Interviewer: What chemical problem does this site on the DUF1653 domain-containing protein of Clostridium pasteurianum pose?

Designer: Its largely helical surface mixes oily side chains with charged ones, so an antibody must cover the former without stranding the latter away from water. All structures and outcomes here are computed, and none is backed by experiment.

Interviewer: The target is: MYRYYRHFKGNWYVVRSIGRDTDTIKSKVAYQTLYSNTEKNIKEGDEFYRDYDEFIVETDKEKYPNAEQKYRFMNVEELKKQLGEERVKEMVNNELFGGR

The starting antibody Fv, numbered sequentially along each chain, is: VH: DVKLVESGGGLVKLGGSLKLSCAASGFTDDGFMESWVRQTPEKRLELVAVIIQGLGITYYPDTVKGRFTISRDNAQNTLYLQMSSLKSEDTALYYCARNDPNGRIGLEYWGQGTTLTVSS VL: DVVMTQTPLSLPVSLGDQASISCRSSQSLLSPNGQYRLHWYLQKPGQSPKLLIYKVSNRASGVPDRFSGSGSGTDFTLKISRVEAEDLGVYFCSQDAFQPSTFGGGTKLEIK

Hypothetically, would heavy G54Q + light K55R make binding worse or better?

Designer: Worse, by prediction. Heavy Gly54 in CDR-H2 grazes target Tyr4 and Val76, while light Lys55 in CDR-L2 forms a salt bridge with target Glu44. Arginine keeps the charge and glutamine adds bulk, but without a reliable pose neither can be blamed.

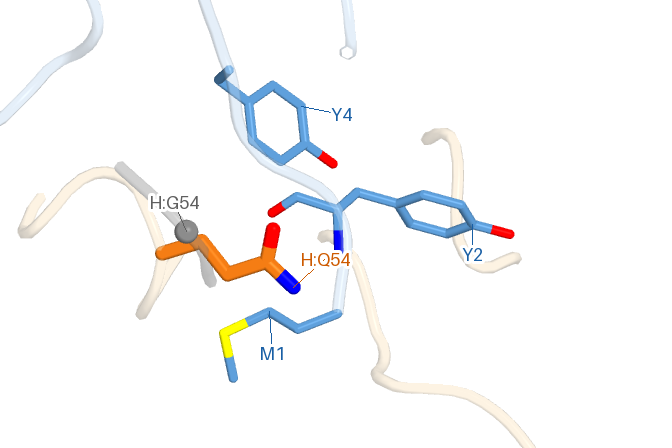
Heavy G54Q near target Met1, Tyr2 and Tyr4, with the old side chain gray, the new one orange and target residues blue. Dashes in these pictures mark polar contacts in a single prediction; the discussion ignores those that don't recur across predictions.

Interviewer: Any benefit from heavy L55V + light A97L?

Designer: None; it's a predicted liability. Heavy Leu55 in CDR-H2 rests against target Tyr4, Trp12, Val76 and Val92, and light Ala97 in CDR-L3 makes a backbone hydrogen bond with target Gly98. Valine may lack the reach, or leucine may crowd that bond; the mutant's placement is uncertain.

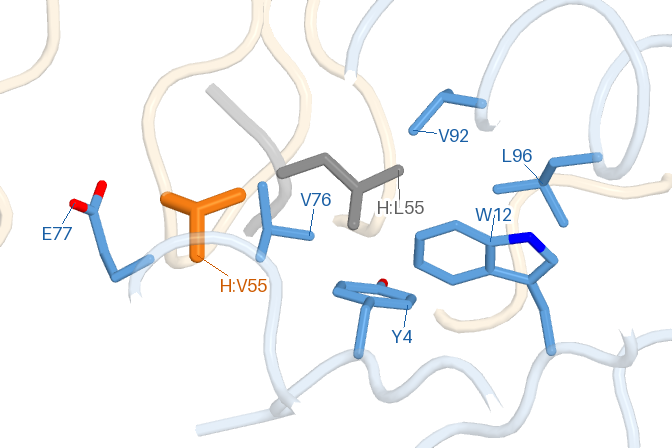
Heavy L55V with target Tyr4, Trp12, Val76 and Val92.

Interviewer: How does heavy G54K + heavy Y59T + light P32L change binding?

Designer: It erodes predicted binding, leaving no trustworthy pose. Besides enlarging heavy Gly54, it removes two rings: heavy Tyr59 in CDR-H2, against target Lys89 and Phe97, and light Pro32 in CDR-L1, against target Glu95 through Gly98. Either loss could weaken packing.

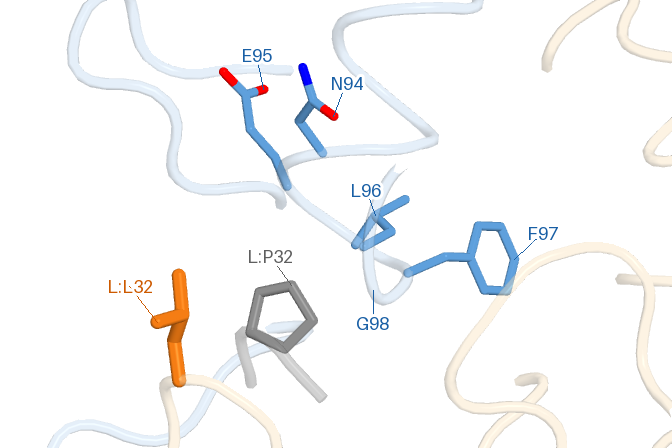
Light P32L laid onto the earlier pose, beside target Glu95 through Gly98.

Interviewer: Would ordering heavy F32Y + heavy I57L give me a better binder?

Designer: Yes, a predicted improvement, and it becomes the best design so far. In CDR-H2, heavy Leu57 keeps isoleucine's contacts with target Lys89 and Val92 and adds Lys80, perhaps because its branching suits the lysines' oily stems. Heavy Gly56 and Tyr59 gain hydrogen bonds to target Lys80 and Lys89, respectively. However, heavy Tyr32 in CDR-H1 loses phenylalanine's contact with target Tyr4, and the light Lys55 salt bridge disappears. The mutations share the credit.

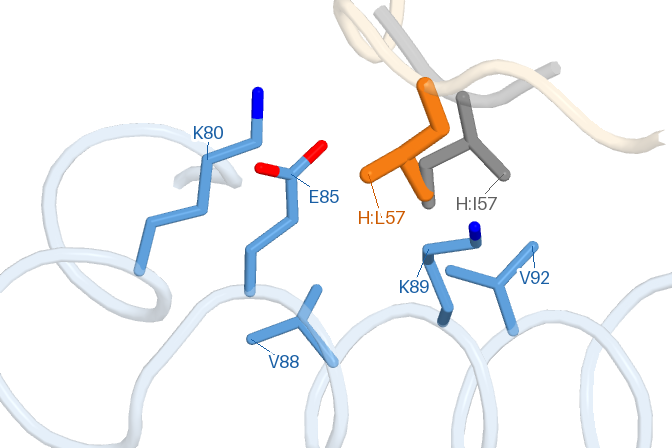
Heavy I57L among target Lys80, Lys89 and Val92.

Interviewer: Which way would heavy T58I + heavy Y59I + light S31G move binding?

Designer: Downward, in the model, with no dependable pose. Heavy Thr58 and Tyr59 both hydrogen-bond to target Lys89, and isoleucine cannot replace tyrosine's ring or hydroxyl. Light Ser31 only brushes target Phe97 and Gly98, though glycine might loosen CDR-L1.

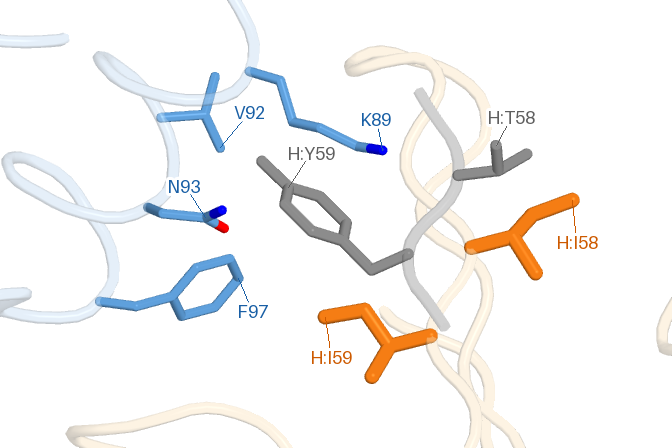
Heavy T58I + heavy Y59I near target Lys89, Val92, Asn93 and Phe97.

Interviewer: Does heavy G56L + heavy L57I + light Q99H improve affinity?

Designer: No, predicted affinity drops sharply, and the pose is unresolved. Heavy position 57 reverts to isoleucine, while leucine might distort the backbone through which heavy Gly56 binds target Lys80. Light Gln99 in CDR-L3, which contacts target Asn93 and Phe97, changes too, so the cause is unclear.

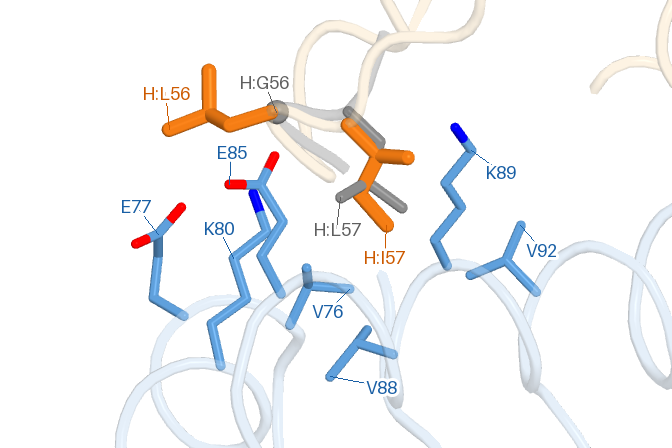
Heavy G56L + heavy L57I near target Lys80, Lys89 and Val92.

Interviewer: Would heavy G54V + light L30Y make things worse or better?

Designer: Far worse, by prediction. Heavy Gly54 skims target Met1 and Tyr4, and light Leu30 in CDR-L1 skims target Gly98. Both replacements are larger, but such faint contacts don't explain why no credible pose remains.

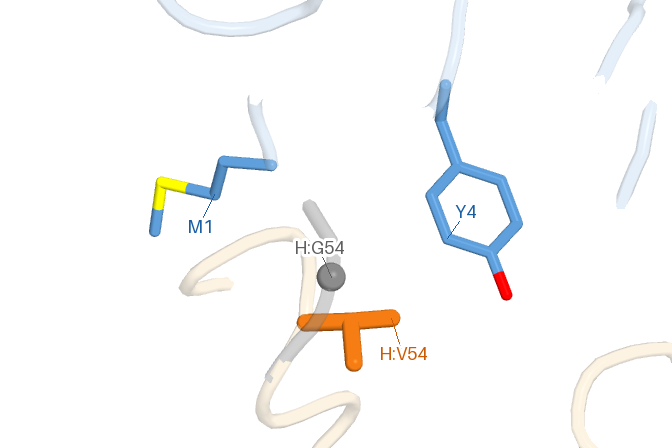
Heavy G54V beside target Met1 and Tyr4.

Interviewer: Anything to gain from light S31F + light P32E?

Designer: No, it's a large predicted liability. Light Pro32 lies against target Glu95, Leu96 and Gly98. Glutamate there could repel that Glu95, and phenylalanine could crowd CDR-L1, though no firm pose confirms either idea.

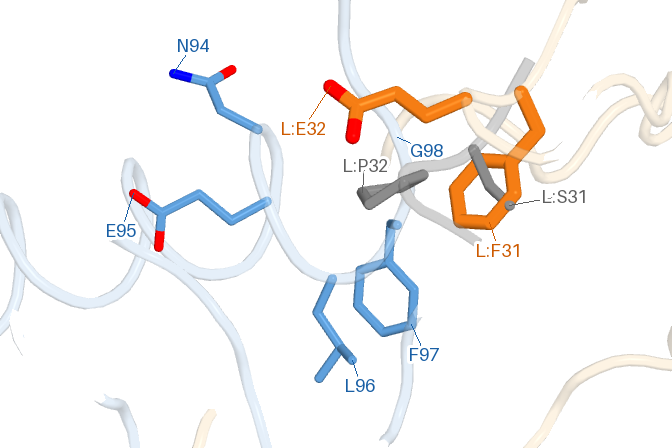
Light S31F + light P32E beside target Glu95 through Gly98.

Interviewer: What does heavy G56N + light N33L + light G34L do to binding?

Designer: It badly erodes predicted binding. Light Asn33 in CDR-L1 touches target Tyr35 and hydrogen-bonds to Ser36 and Glu44; leucine has no polar side chain to offer. Replacing heavy Gly56 and light Gly34 may also strain their loops. The mutant finds no convincing position.

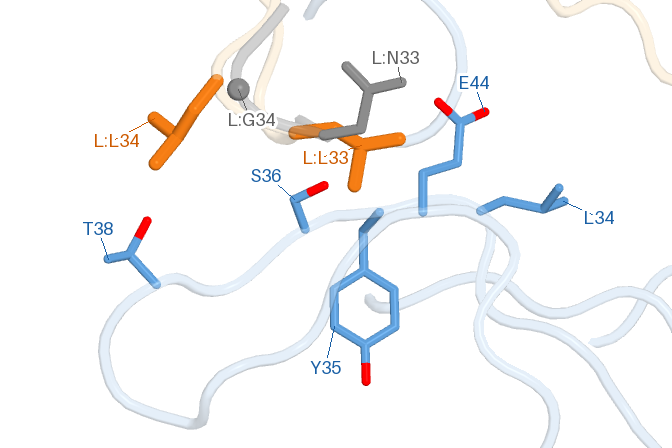
Light N33L + light G34L laid onto the earlier pose, near target Tyr35, Ser36 and Glu44.

Interviewer: Would light F98G give me a better binder than I have now?

Designer: Yes, a better one as modelled, and it carries forward. Light Phe98 in CDR-L3 leans on the target's tail, Gly98 through Arg100, whereas glycine merely grazes target Asn93 and Phe97. Light Pro32 gains a backbone hydrogen bond with target Ser36. Shedding the ring may let the loops settle more comfortably.

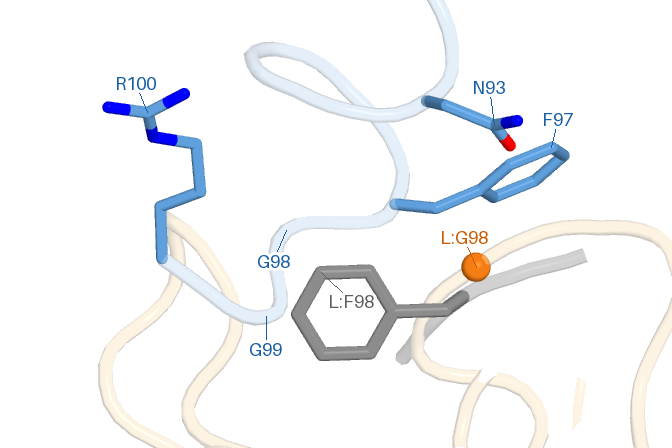
Light F98G with target Asn93 and Phe97 through Arg100.

Interviewer: In what direction would light Q99V move binding?

Designer: Steeply downward, the prediction says. Light Gln99 hydrogen-bonds through its backbone to target Asn93 and lies against Phe97. Valine could in principle do both, so the contacts don't explain the loss of a reliable pose.

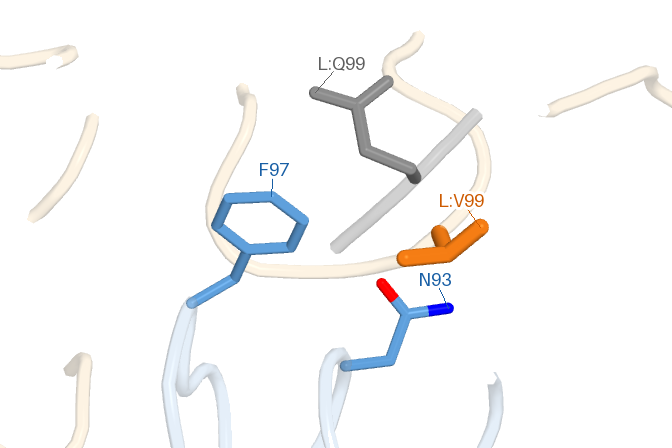
Light Q99V laid onto the earlier pose, beside target Asn93 and Phe97.

Interviewer: Does affinity improve with heavy G54S + light Q99V + light P100L?

Designer: Yes, predicted affinity improves, making this the best design so far. Light Val99 keeps both of glutamine's interactions and also nestles against target Asn93. Heavy Ser54 only brushes target Met1 and Tyr4, and light position 100 makes no lasting contact before or after. Since valine alone fares badly, context matters; perhaps removing the neighboring proline lets CDR-L3 accommodate it.

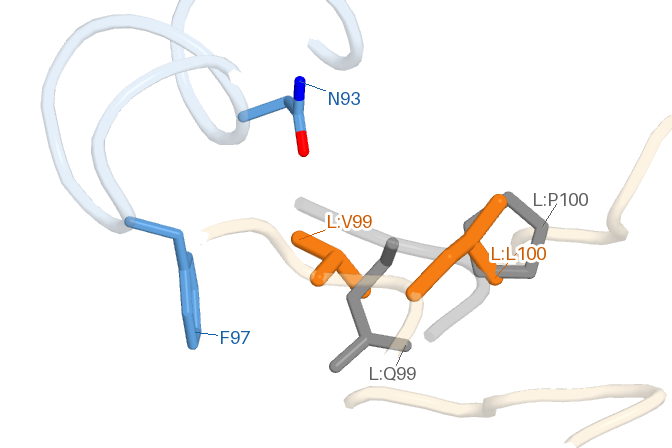
Light Q99V + light P100L near target Asn93 and Phe97.

Interviewer: Would heavy P101R + light D96Y be worse or better?

Designer: Better, by prediction, and both are kept. Light Asp96 in CDR-L3 hardly reaches target Phe97, while tyrosine packs against it, plausibly a better partner for an aromatic ring than a carboxylate. The pose shifts: light Arg37 gains a hydrogen bond to that phenylalanine's backbone, and heavy Ile52 loses touch with it. Heavy position 101 in CDR-H3 has no steady contact either way, but could contribute indirectly.

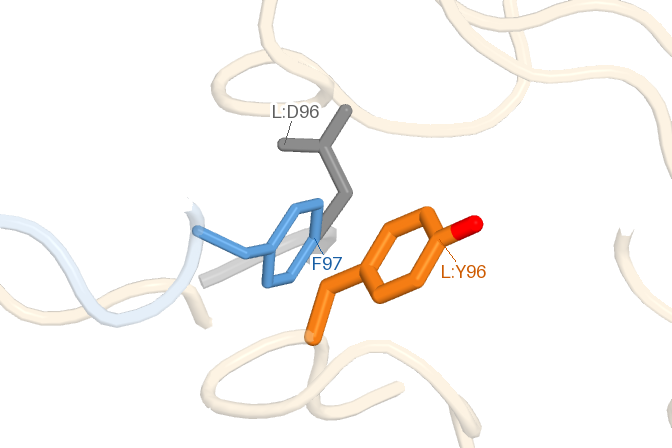
Light D96Y beside target Phe97.

Interviewer: Any benefit from light Y96F + light G98L?

Designer: None; it's a computed setback. Light Phe96 still meets target Phe97, and light Leu98 adds packing on target Asn93. The missing hydroxyl or the renewed bulk at light position 98 could be responsible.

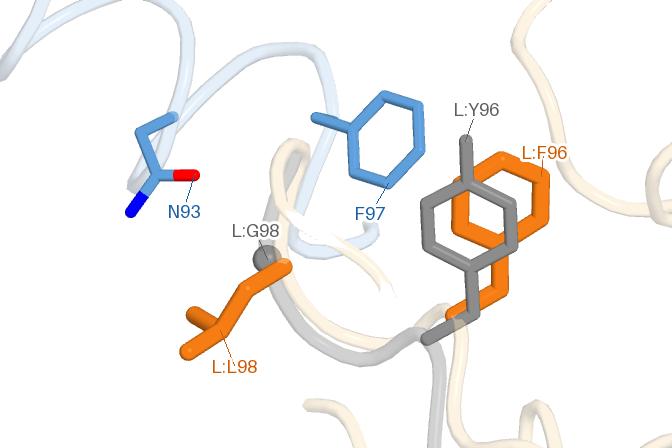
Light Y96F + light G98L with target Asn93 and Phe97.

Interviewer: How does heavy L55G change binding?

Designer: It weakens predicted binding. Heavy Leu55 covers target Tyr4 and Val92, while glycine offers only a backbone hydrogen bond to target Lys80. The pose shifts, bringing heavy Ile52 onto target Tyr4 and heavy Leu57 onto target Val76, apparently without making up for the lost hydrophobic side chain.

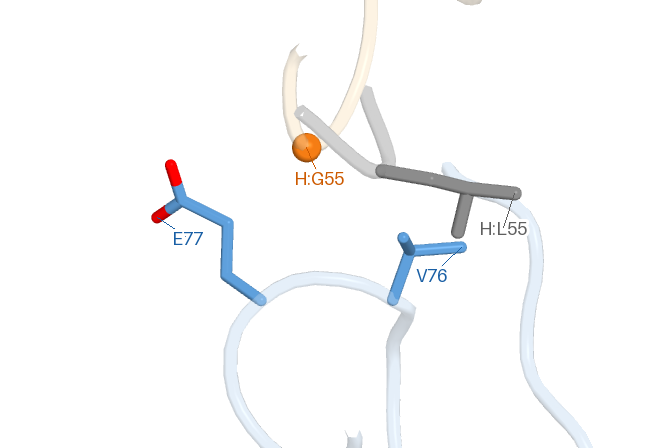
Heavy L55G near target Val76 and Glu77, with the old binder laid onto the new pose.

Interviewer: Would ordering heavy L55S + heavy G103L get me a better binder?

Designer: No, a far worse one as modelled. Heavy Ser55 trades target Tyr4 and Val92 for Val76 and a backbone bond to Lys80. In CDR-H3, heavy Gly103 just grazes target Phe97, whereas leucine presses on Tyr4, Leu96 and Phe97 in a shifted pose. Shrinking heavy Leu55 probably hurts again, and the added bulk may displace the antibody.

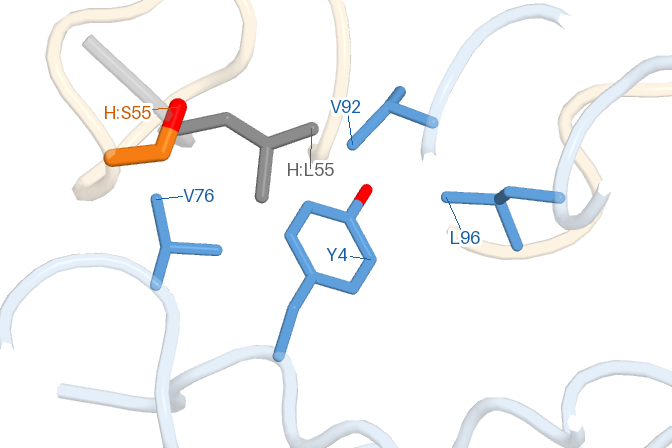
Heavy L55S with target Tyr4, Val76, Val92 and Leu96.

Interviewer: Which way would heavy L57R + heavy R104K move binding?

Designer: Far downward, by prediction, with no secure pose. Arginine at heavy position 57 puts positive charge between target Lys80 and Lys89, which may repel it. Lysine keeps the charge of heavy Arg104 in CDR-H3 but could alter its salt bridge with target Glu44.

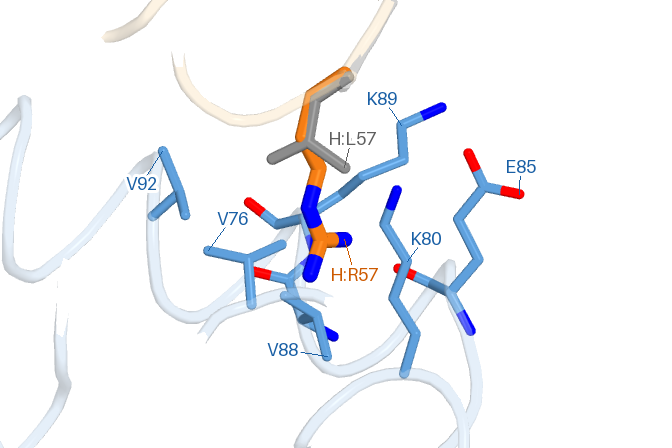
Heavy L57R laid onto the earlier pose, among target Lys80, Lys89 and Val92.

Interviewer: Which design comes out best overall?

Designer: The one carrying heavy F32Y + G54S + I57L + P101R and light D96Y + F98G + Q99V + P100L. Its predicted binding is far better than the start's, and its interface is confidently modelled.

Its sequence is: VH: DVKLVESGGGLVKLGGSLKLSCAASGFTDDGYMESWVRQTPEKRLELVAVIIQSLGLTYYPDTVKGRFTISRDNAQNTLYLQMSSLKSEDTALYYCARNDRNGRIGLEYWGQGTTLTVSS VL: DVVMTQTPLSLPVSLGDQASISCRSSQSLLSPNGQYRLHWYLQKPGQSPKLLIYKVSNRASGVPDRFSGSGSGTDFTLKISRVEAEDLGVYFCSQYAGVLSTFGGGTKLEIK

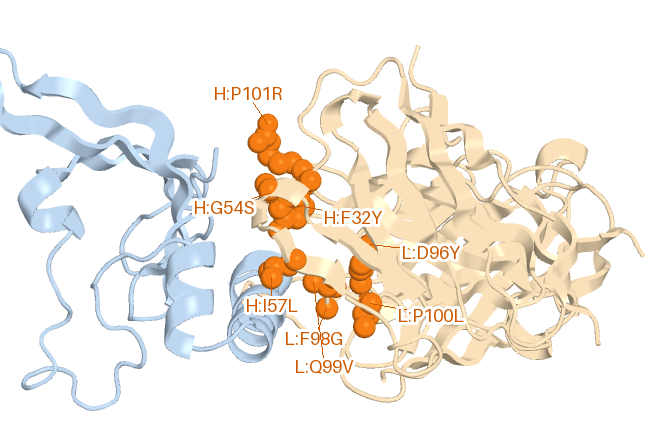
The final complex, with the target pale blue, the binder pale orange and side chains differing from the start as orange spheres.

Interviewer: What does this target want from a binder?

Designer: The predictions favor leucines at heavy 55 and 57, covering target Tyr4, Val92 and the lysine stems, with heavy Gly56, Thr58 and Tyr59 hydrogen-bonding to target Lys80 and Lys89. They favor surrounding target Phe97 with heavy Met33, light Tyr96 and light Val99, the last only alongside its companion mutations. Light Arg37 binds that phenylalanine's backbone, and heavy Arg104 pairs with target Glu44.

They also favor small residues at light 98 and, less certainly, heavy 54. They argue against shrinking heavy Leu55 and, on evidence from combined mutations only, against positive charge at heavy 57, replacing heavy Gly56 or Tyr59, and adding bulk to CDR-L1.